Mutations in a nanobody designed against a NifU C-terminal domain protein

The surface covered by the binder combines a helical face, bearing acidic and small side chains, with neighboring strands and loops that mix hydrophobic and basic ones. It belongs to the NIF system FeS cluster assembly NifU C-terminal domain-containing protein from Eubacteriales. All structures here are models, and all effects on binding are computed estimates that no experiment has tested.

Target sequence: MTEELRKIEAVLDEKVRPALRAHGGEIEIDRLEDGVLYVKLLGQCAGCPSADLTNETIVEAELVKALPELVRRAAVVQTVSDELWEQAKKLLREHHL

Starting nanobody: QVQLVESGGGVVQPGRSLRLSCAASGSFDYIKSMGWYRQAPGKQRELVASIYTYSGYTNYADSVKGRFTISRDNSKNTMYLQMNSLKPEDTAVYYCYADAEIRYSPTSFTFESYWGQGTQVTVSS

Computed backbone of the complex, before any changes:
Amino acid sequence: MTEELRKIEAVLDEKVRPALRAHGGEIEIDRLEDGVLYVKLLGQCAGCPSADLTNETIVEAELVKALPELVRRAAVVQTVSDELWEQAKKLLREHHL
Amino acid sequence: QVQLVESGGGVVQPGRSLRLSCAASGSFDYIKSMGWYRQAPGKQRELVASIYTYSGYTNYADSVKGRFTISRDNSKNTMYLQMNSLKPEDTAVYYCYADAEIRYSPTSFTFESYWGQGTQVTVSS
């Protein structure tokens, strides 16, 4: 595990995982590329597009705040169709979820 | 394709307020977040505040939390940064930005960033 990934894991443990675990969820780092942190959401709501979008936002905000020299963006690696993902994003915009 | 134009910068005394505006035009379909970075002379650019399109989630640098408020008026495609209780340490060029996430497939993405030209904020007695 690189020093960079160790720092990212520490932030996830402190700022992200407690809330995920309270709802039966988990997060894994998929990779870090060109300042983009790719993650997989696991557990009870994994693959739920609205939950994935919400958690993606939180992961990005916390990592960019804590480790701005390493992480500029985060993205959830999706296992749902692009159609459902786009539908979920539209619903979040319209309803401010 | 998003164009961003900042306004509202200026010179003010410590303890006073300013409101920055960022007028956006173009296509917003892929915009994930918008916000403000700042850069003081001799320092690295730092995130000040961001607001996320889908959730409305806001994020602030610790140094501005409680003093600055980011907001968005969707009817005017305009984002604001209300800066209260300004300090000399807030002196910087403030840049409006927008980040896009363009998905090609369930696992493939392209990301783009759009930046305004910057507006100077100077806090001095």

Residues are numbered sequentially along each chain, without an antibody numbering scheme. Every mutation is in the binder, and each round modifies the best design so far and is compared with it.

In round 1, Y97E+F109L seems, by prediction, to hurt binding. The binder's F109, in CDR3, originally rests against target Y38 and A75, while its Y97 makes no lasting contact. The variant cannot be placed reliably on the target. Leucine may cover that hydrophobic patch less well, or glutamate may disturb the base of CDR3, but the two effects cannot be separated. The starting design is kept.

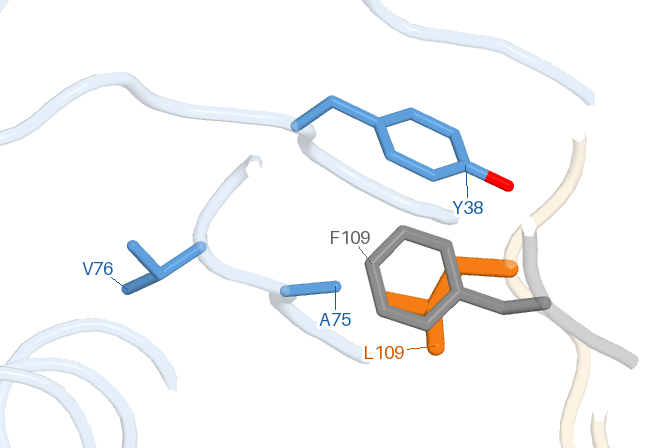
F109L beside target Y38, A75 and V76, overlaid on the earlier pose, with the old side chain gray, the new one orange and target residues blue. In every panel, a dashed line is a polar contact in that particular model; some don't hold up in repeat predictions, and the text doesn't count them.

Round 2 introduces D99L, and the target is expected to find this binder a looser partner. The CDR3 aspartate lies against target R73 and forms a salt bridge with it. Leucine cannot pair with a charge, which may be why no dependable pose emerges. The aspartate stays.

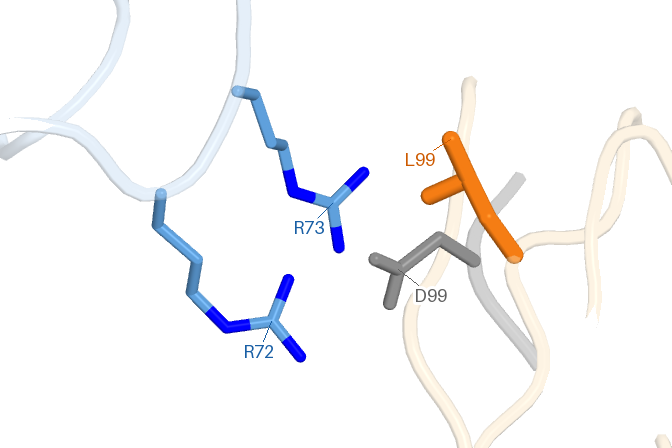
D99L near target R72 and R73, overlaid on the earlier pose.

In round 3, S113A is predicted to preserve affinity. The CDR3 serine donates or accepts a hydrogen bond at target R73, whereas alanine only grazes that arginine, and binder D99 now sits near the like-charged target E60. The hydrogen bond appears dispensable, but with nothing gained the serine is retained.

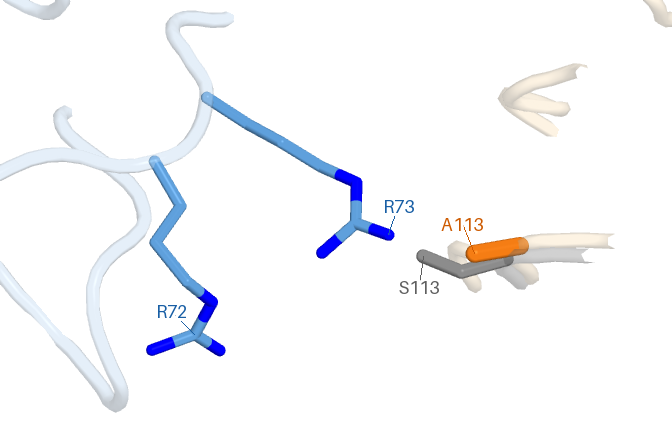
S113A beside target R72 and R73.

In round 4, N59V+Y104N presumably makes a far better binder. In CDR2, N59 touches target A61 and hydrogen-bonds to its backbone; valine keeps only the nonpolar contact, which suits an alanine's methyl group. In CDR3, Y104 brushes target D82, and the asparagine has no steady partner. The pose also shifts, with binder T53 leaving target R93 and binder Y54 leaving target K89 and L92. The gain may reflect this reseating and cannot be assigned to either mutation alone. Both are carried forward.

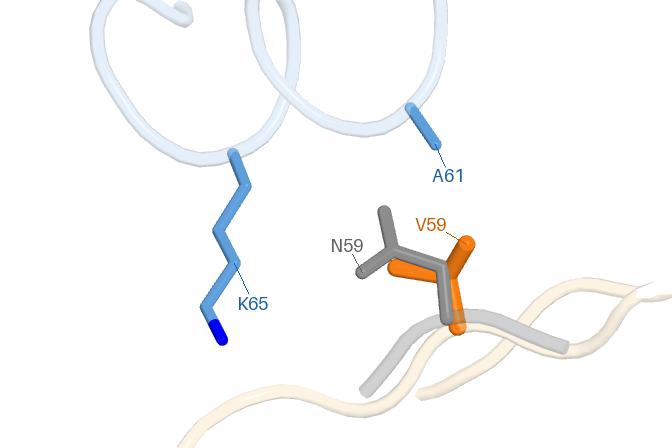
N59V beside target A61 and K65.

Round 5 tests Y54H, which makes the modeled interaction stronger. In the shifted pose, this CDR2 position leans on target L53 as either tyrosine or histidine. Farther away, binder D99 gains a salt bridge to target R72. The smaller ring may let the binder settle more favorably, although the local contact does not explain the gain. H54 joins the best design so far.

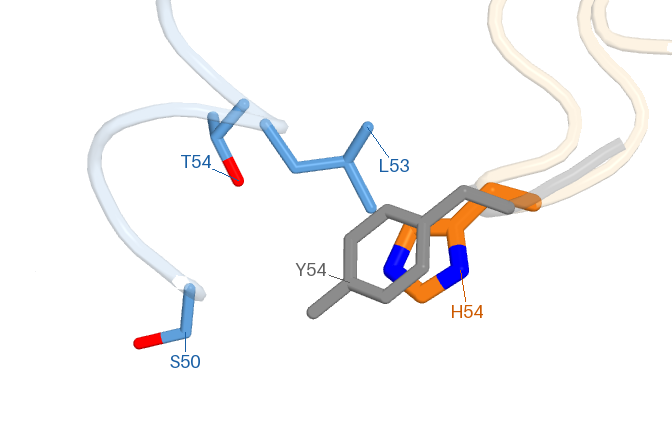
Y54H among target S50, L53 and T54.

The D99Q variant of round 6 is predicted to engage the target far less strongly. Glutamine still lies against target R73 but loses the aspartate's salt bridges to both R72 and R73, and a new contact between binder R103 and target W85 does not compensate. Together with D99L, this suggests that the position needs a negative charge. The mutation is dropped.

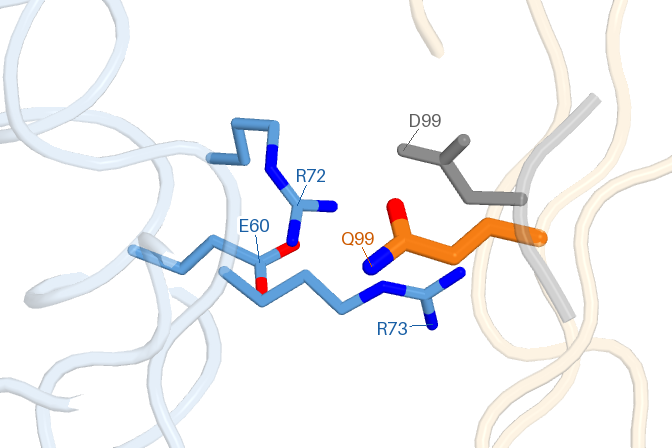
D99Q near target E60, R72 and R73.

In round 7, H54W+P106Y appears to hurt modeled binding. Tryptophan keeps the histidine's contact with target L53 and also reaches T54. In CDR3, P106 sits against target Q78 and shares a backbone-to-backbone hydrogen bond with it; tyrosine gives up both and touches T79 instead. Losing this anchor is a plausible cause, though the bulky tryptophan may contribute. Neither is kept.

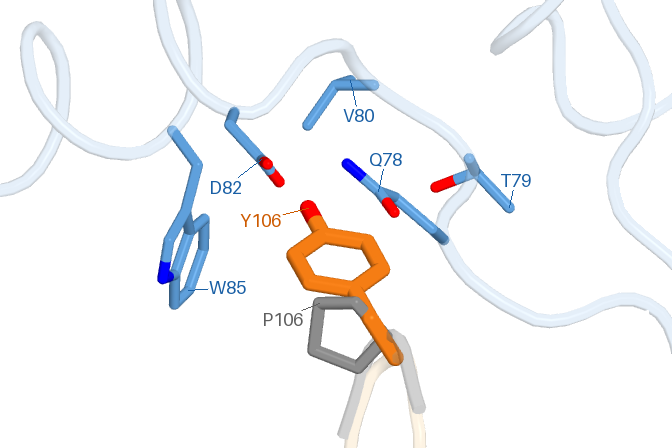
P106Y among target Q78, T79, V80, D82 and W85.

With S33D+E101N, in round 8, the target is expected to find the binder a much looser partner. The binder's S33, in CDR1, skims target E60, and its E101, in CDR3, lies near the like-charged target E56 and E60. Neither replacement holds a steady contact, and the binder adopts a different pose. Removing a repulsion might seem helpful, but D33 adds a negative charge at a position facing the same acidic patch. Which mutation is responsible remains unresolved, and both are discarded.

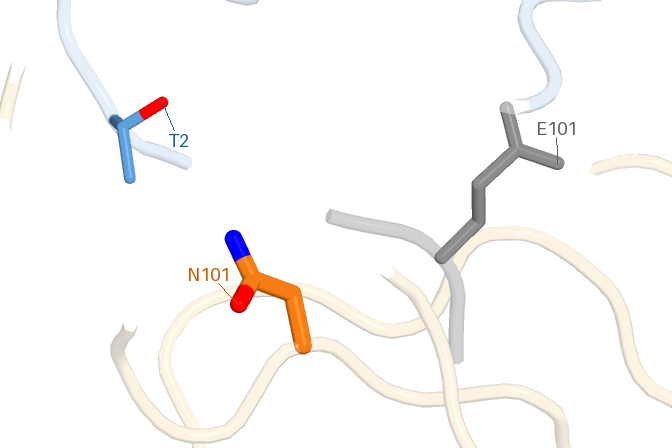
E101N with target T2, showing the old binder overlaid on the new pose.

In round 9, Y52V is predicted to lower affinity sharply. This CDR2 tyrosine lies across target T57 and E60 and hydrogen-bonds to E60. Valine has neither the reach nor the hydroxyl, and the model finds no reliable placement for the variant. Y52 probably anchors the binder on the helix, and it is retained.

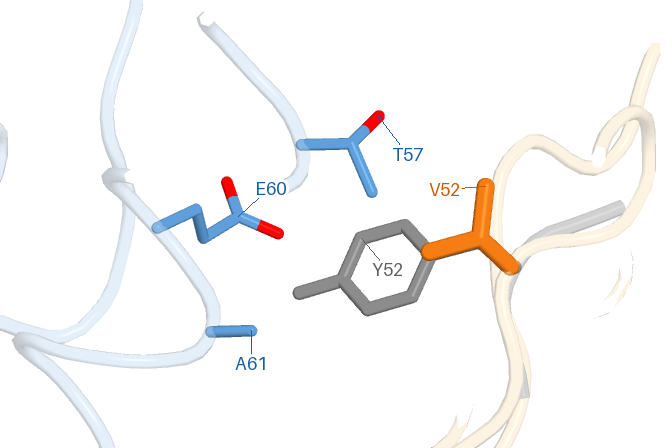
Y52V facing target T57, E60 and A61, overlaid on the earlier pose.

In round 10, S55M presumably yields a binder superior to the best design so far. The CDR2 serine hardly reaches target T57, whereas the longer, flexible methionine settles against T54. Binder H54 gains a hydrogen bond to that same threonine, binder K32 and Y52 add contacts with target E60 and A61, respectively, and the K65 residues of the two chains are no longer close. Methionine seems to seat CDR2 more snugly on the helix, and it is carried forward.

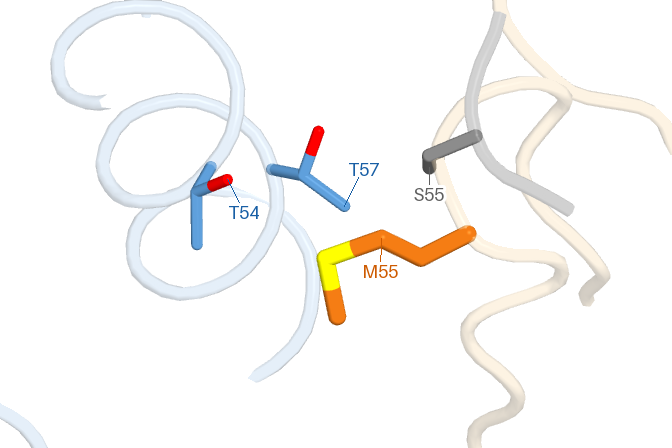
S55M beside target T54 and T57.

Round 11 tests S113D, which makes the computed interaction weaker. An aspartate might be expected to pair with target R73, yet it makes only glancing contact where serine formed a hydrogen bond. Binder R103 gains contact with target Q78, but the backbone of binder A100 loses its hydrogen bond to R73. Since alanine was tolerated at 113, the cost more likely comes from disturbing the arrangement around the arginine than from losing the hydroxyl. Serine stays.

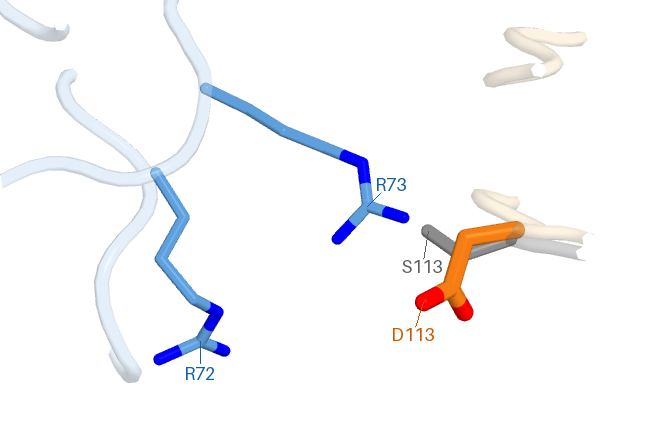
S113D beside target R72 and R73.

The K32D+E112D variant of round 12 is predicted to engage the target less strongly. The binder's K32, in CDR1, forms salt bridges with target E56 and E60 and a hydrogen bond to the backbone of A74. Aspartate trades these for a salt bridge to R73 and an unfavorable approach to E60. In CDR3, position 112 keeps its backbone hydrogen bond to target R73, so the charge reversal is the likelier cause, though it is not tested alone. Both are set aside.

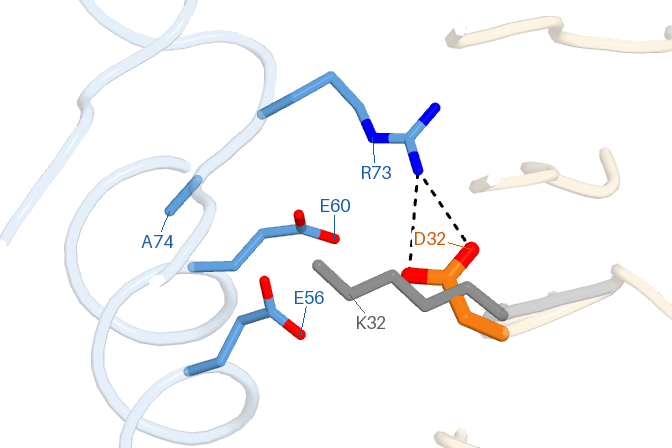
K32D among target E56, E60, R73 and A74.

In round 13, Y52K+S113D seems to hurt predicted binding badly. Lysine keeps the tyrosine's contacts with target T57, E60 and A61 and replaces its hydrogen bond to E60 with a salt bridge, while D113 this time pairs with target R73. However, binder K32 fits less closely against target E56 and E60, binder Y57 leaves target T57 as M55 reaches it, and the two K65 residues approach again. The new ion pairs apparently cannot replace the fit around the aromatic ring, although S113D is also unfavorable alone. Neither is adopted.

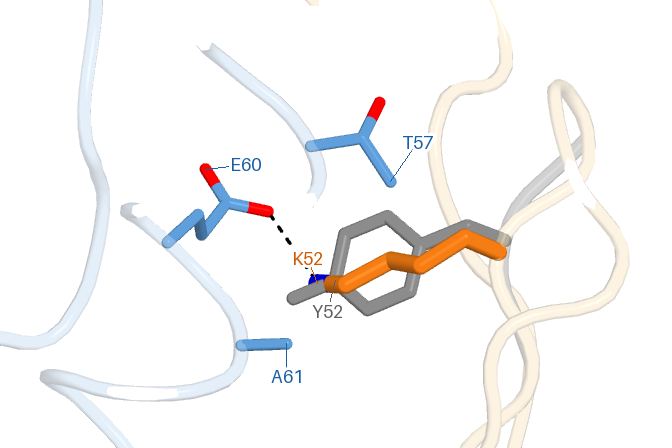
Y52K against target T57, E60 and A61.

If P106M is introduced, as in round 14, the target is expected to find the binder a looser partner. Proline now nestles among target Q78, V80 and W85. Methionine still touches Q78 and V80 but loses W85 and, like tyrosine earlier, the backbone hydrogen bond to Q78. The rigid proline may hold CDR3 in the shape this bond requires, and it is kept.

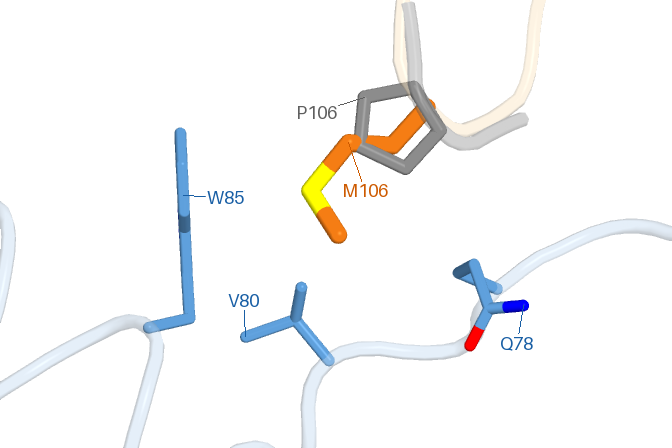
P106M beside target Q78, V80 and W85.

In round 15, V59E+S105F is predicted to lower affinity greatly. Binder V59 rests against target A61 and K65, and binder S105, in CDR3, against target W85. Neither replacement keeps a steady contact, despite the apparent opportunities for a salt bridge and for aromatic stacking. Binder K32 and P106 also sit less closely against target E60 and Q78, respectively. Both sites may prefer compact side chains, but their contributions cannot be separated, and the pair is dropped.

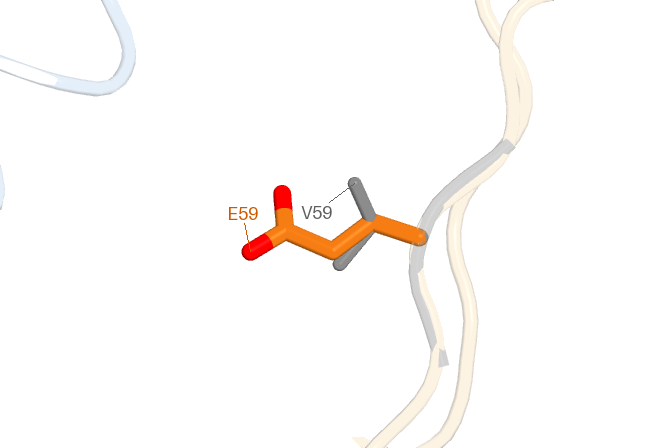
V59E, with the old binder overlaid on the new pose and no target residue close enough to draw.

In round 16, H54Y presumably leaves the binder inferior to the best design so far. The restored tyrosine touches target L53 and T54, as histidine does, but lacks its hydrogen bond to T54. Histidine was preferred in round 5 before that bond appeared, so its smaller size may also matter. H54 is retained.

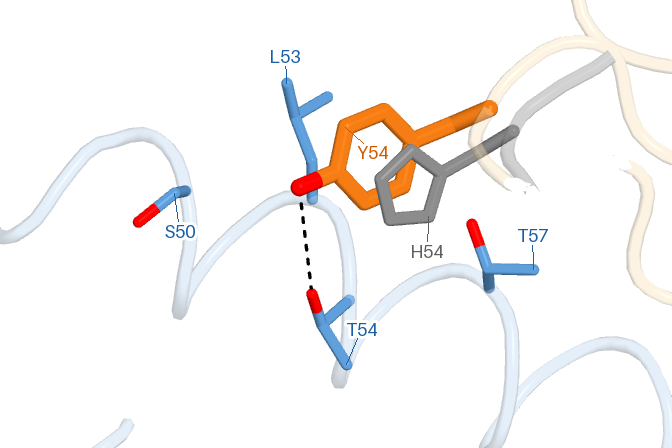
H54Y among target S50, L53, T54 and T57.

The best design overall comes from round 10 and carries Y54H+S55M+N59V+Y104N. It is predicted to bind far better than the starting nanobody, with a confidently modeled interface.

Final nanobody: QVQLVESGGGVVQPGRSLRLSCAASGSFDYIKSMGWYRQAPGKQRELVASIYTHMGYTVYADSVKGRFTISRDNSKNTMYLQMNSLKPEDTAVYYCYADAEIRNSPTSFTFESYWGQGTQVTVSS

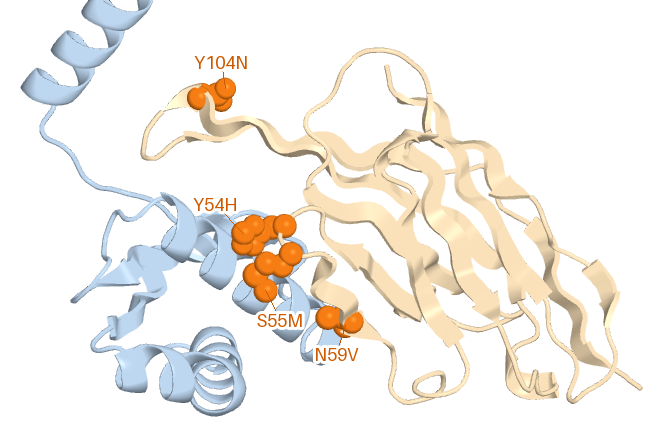
The final complex, with the target pale blue, the binder pale orange and the side chains that differ from the start as orange spheres.

Along the target's helix, the predictions favor a positive charge at binder position 32 for target E56 and E60, and tyrosine at 52 to cover target T57, E60 and A61. They also favor histidine at 54 and methionine at 55 around target L53 and T54, and a compact nonpolar residue at 59 against target A61 and K65, although valine was only introduced together with Y104N. In CDR3, they favor aspartate at 99 for target R73, with the binder backbone at 100 and 112 bonded to the same arginine, and proline at 106 against target Q78, V80 and W85. The binder's F109 and F111 cover the strands around target V36, Y38 and A75, though neither was tested alone.

The models argue against neutralizing position 99, replacing Y52 or P106, enlarging the ring at 54, and placing acids where they face target E60, as at 32 and 33. Adding a charge simply because an opposite one lies nearby, as with aspartate at 113, is also disfavored.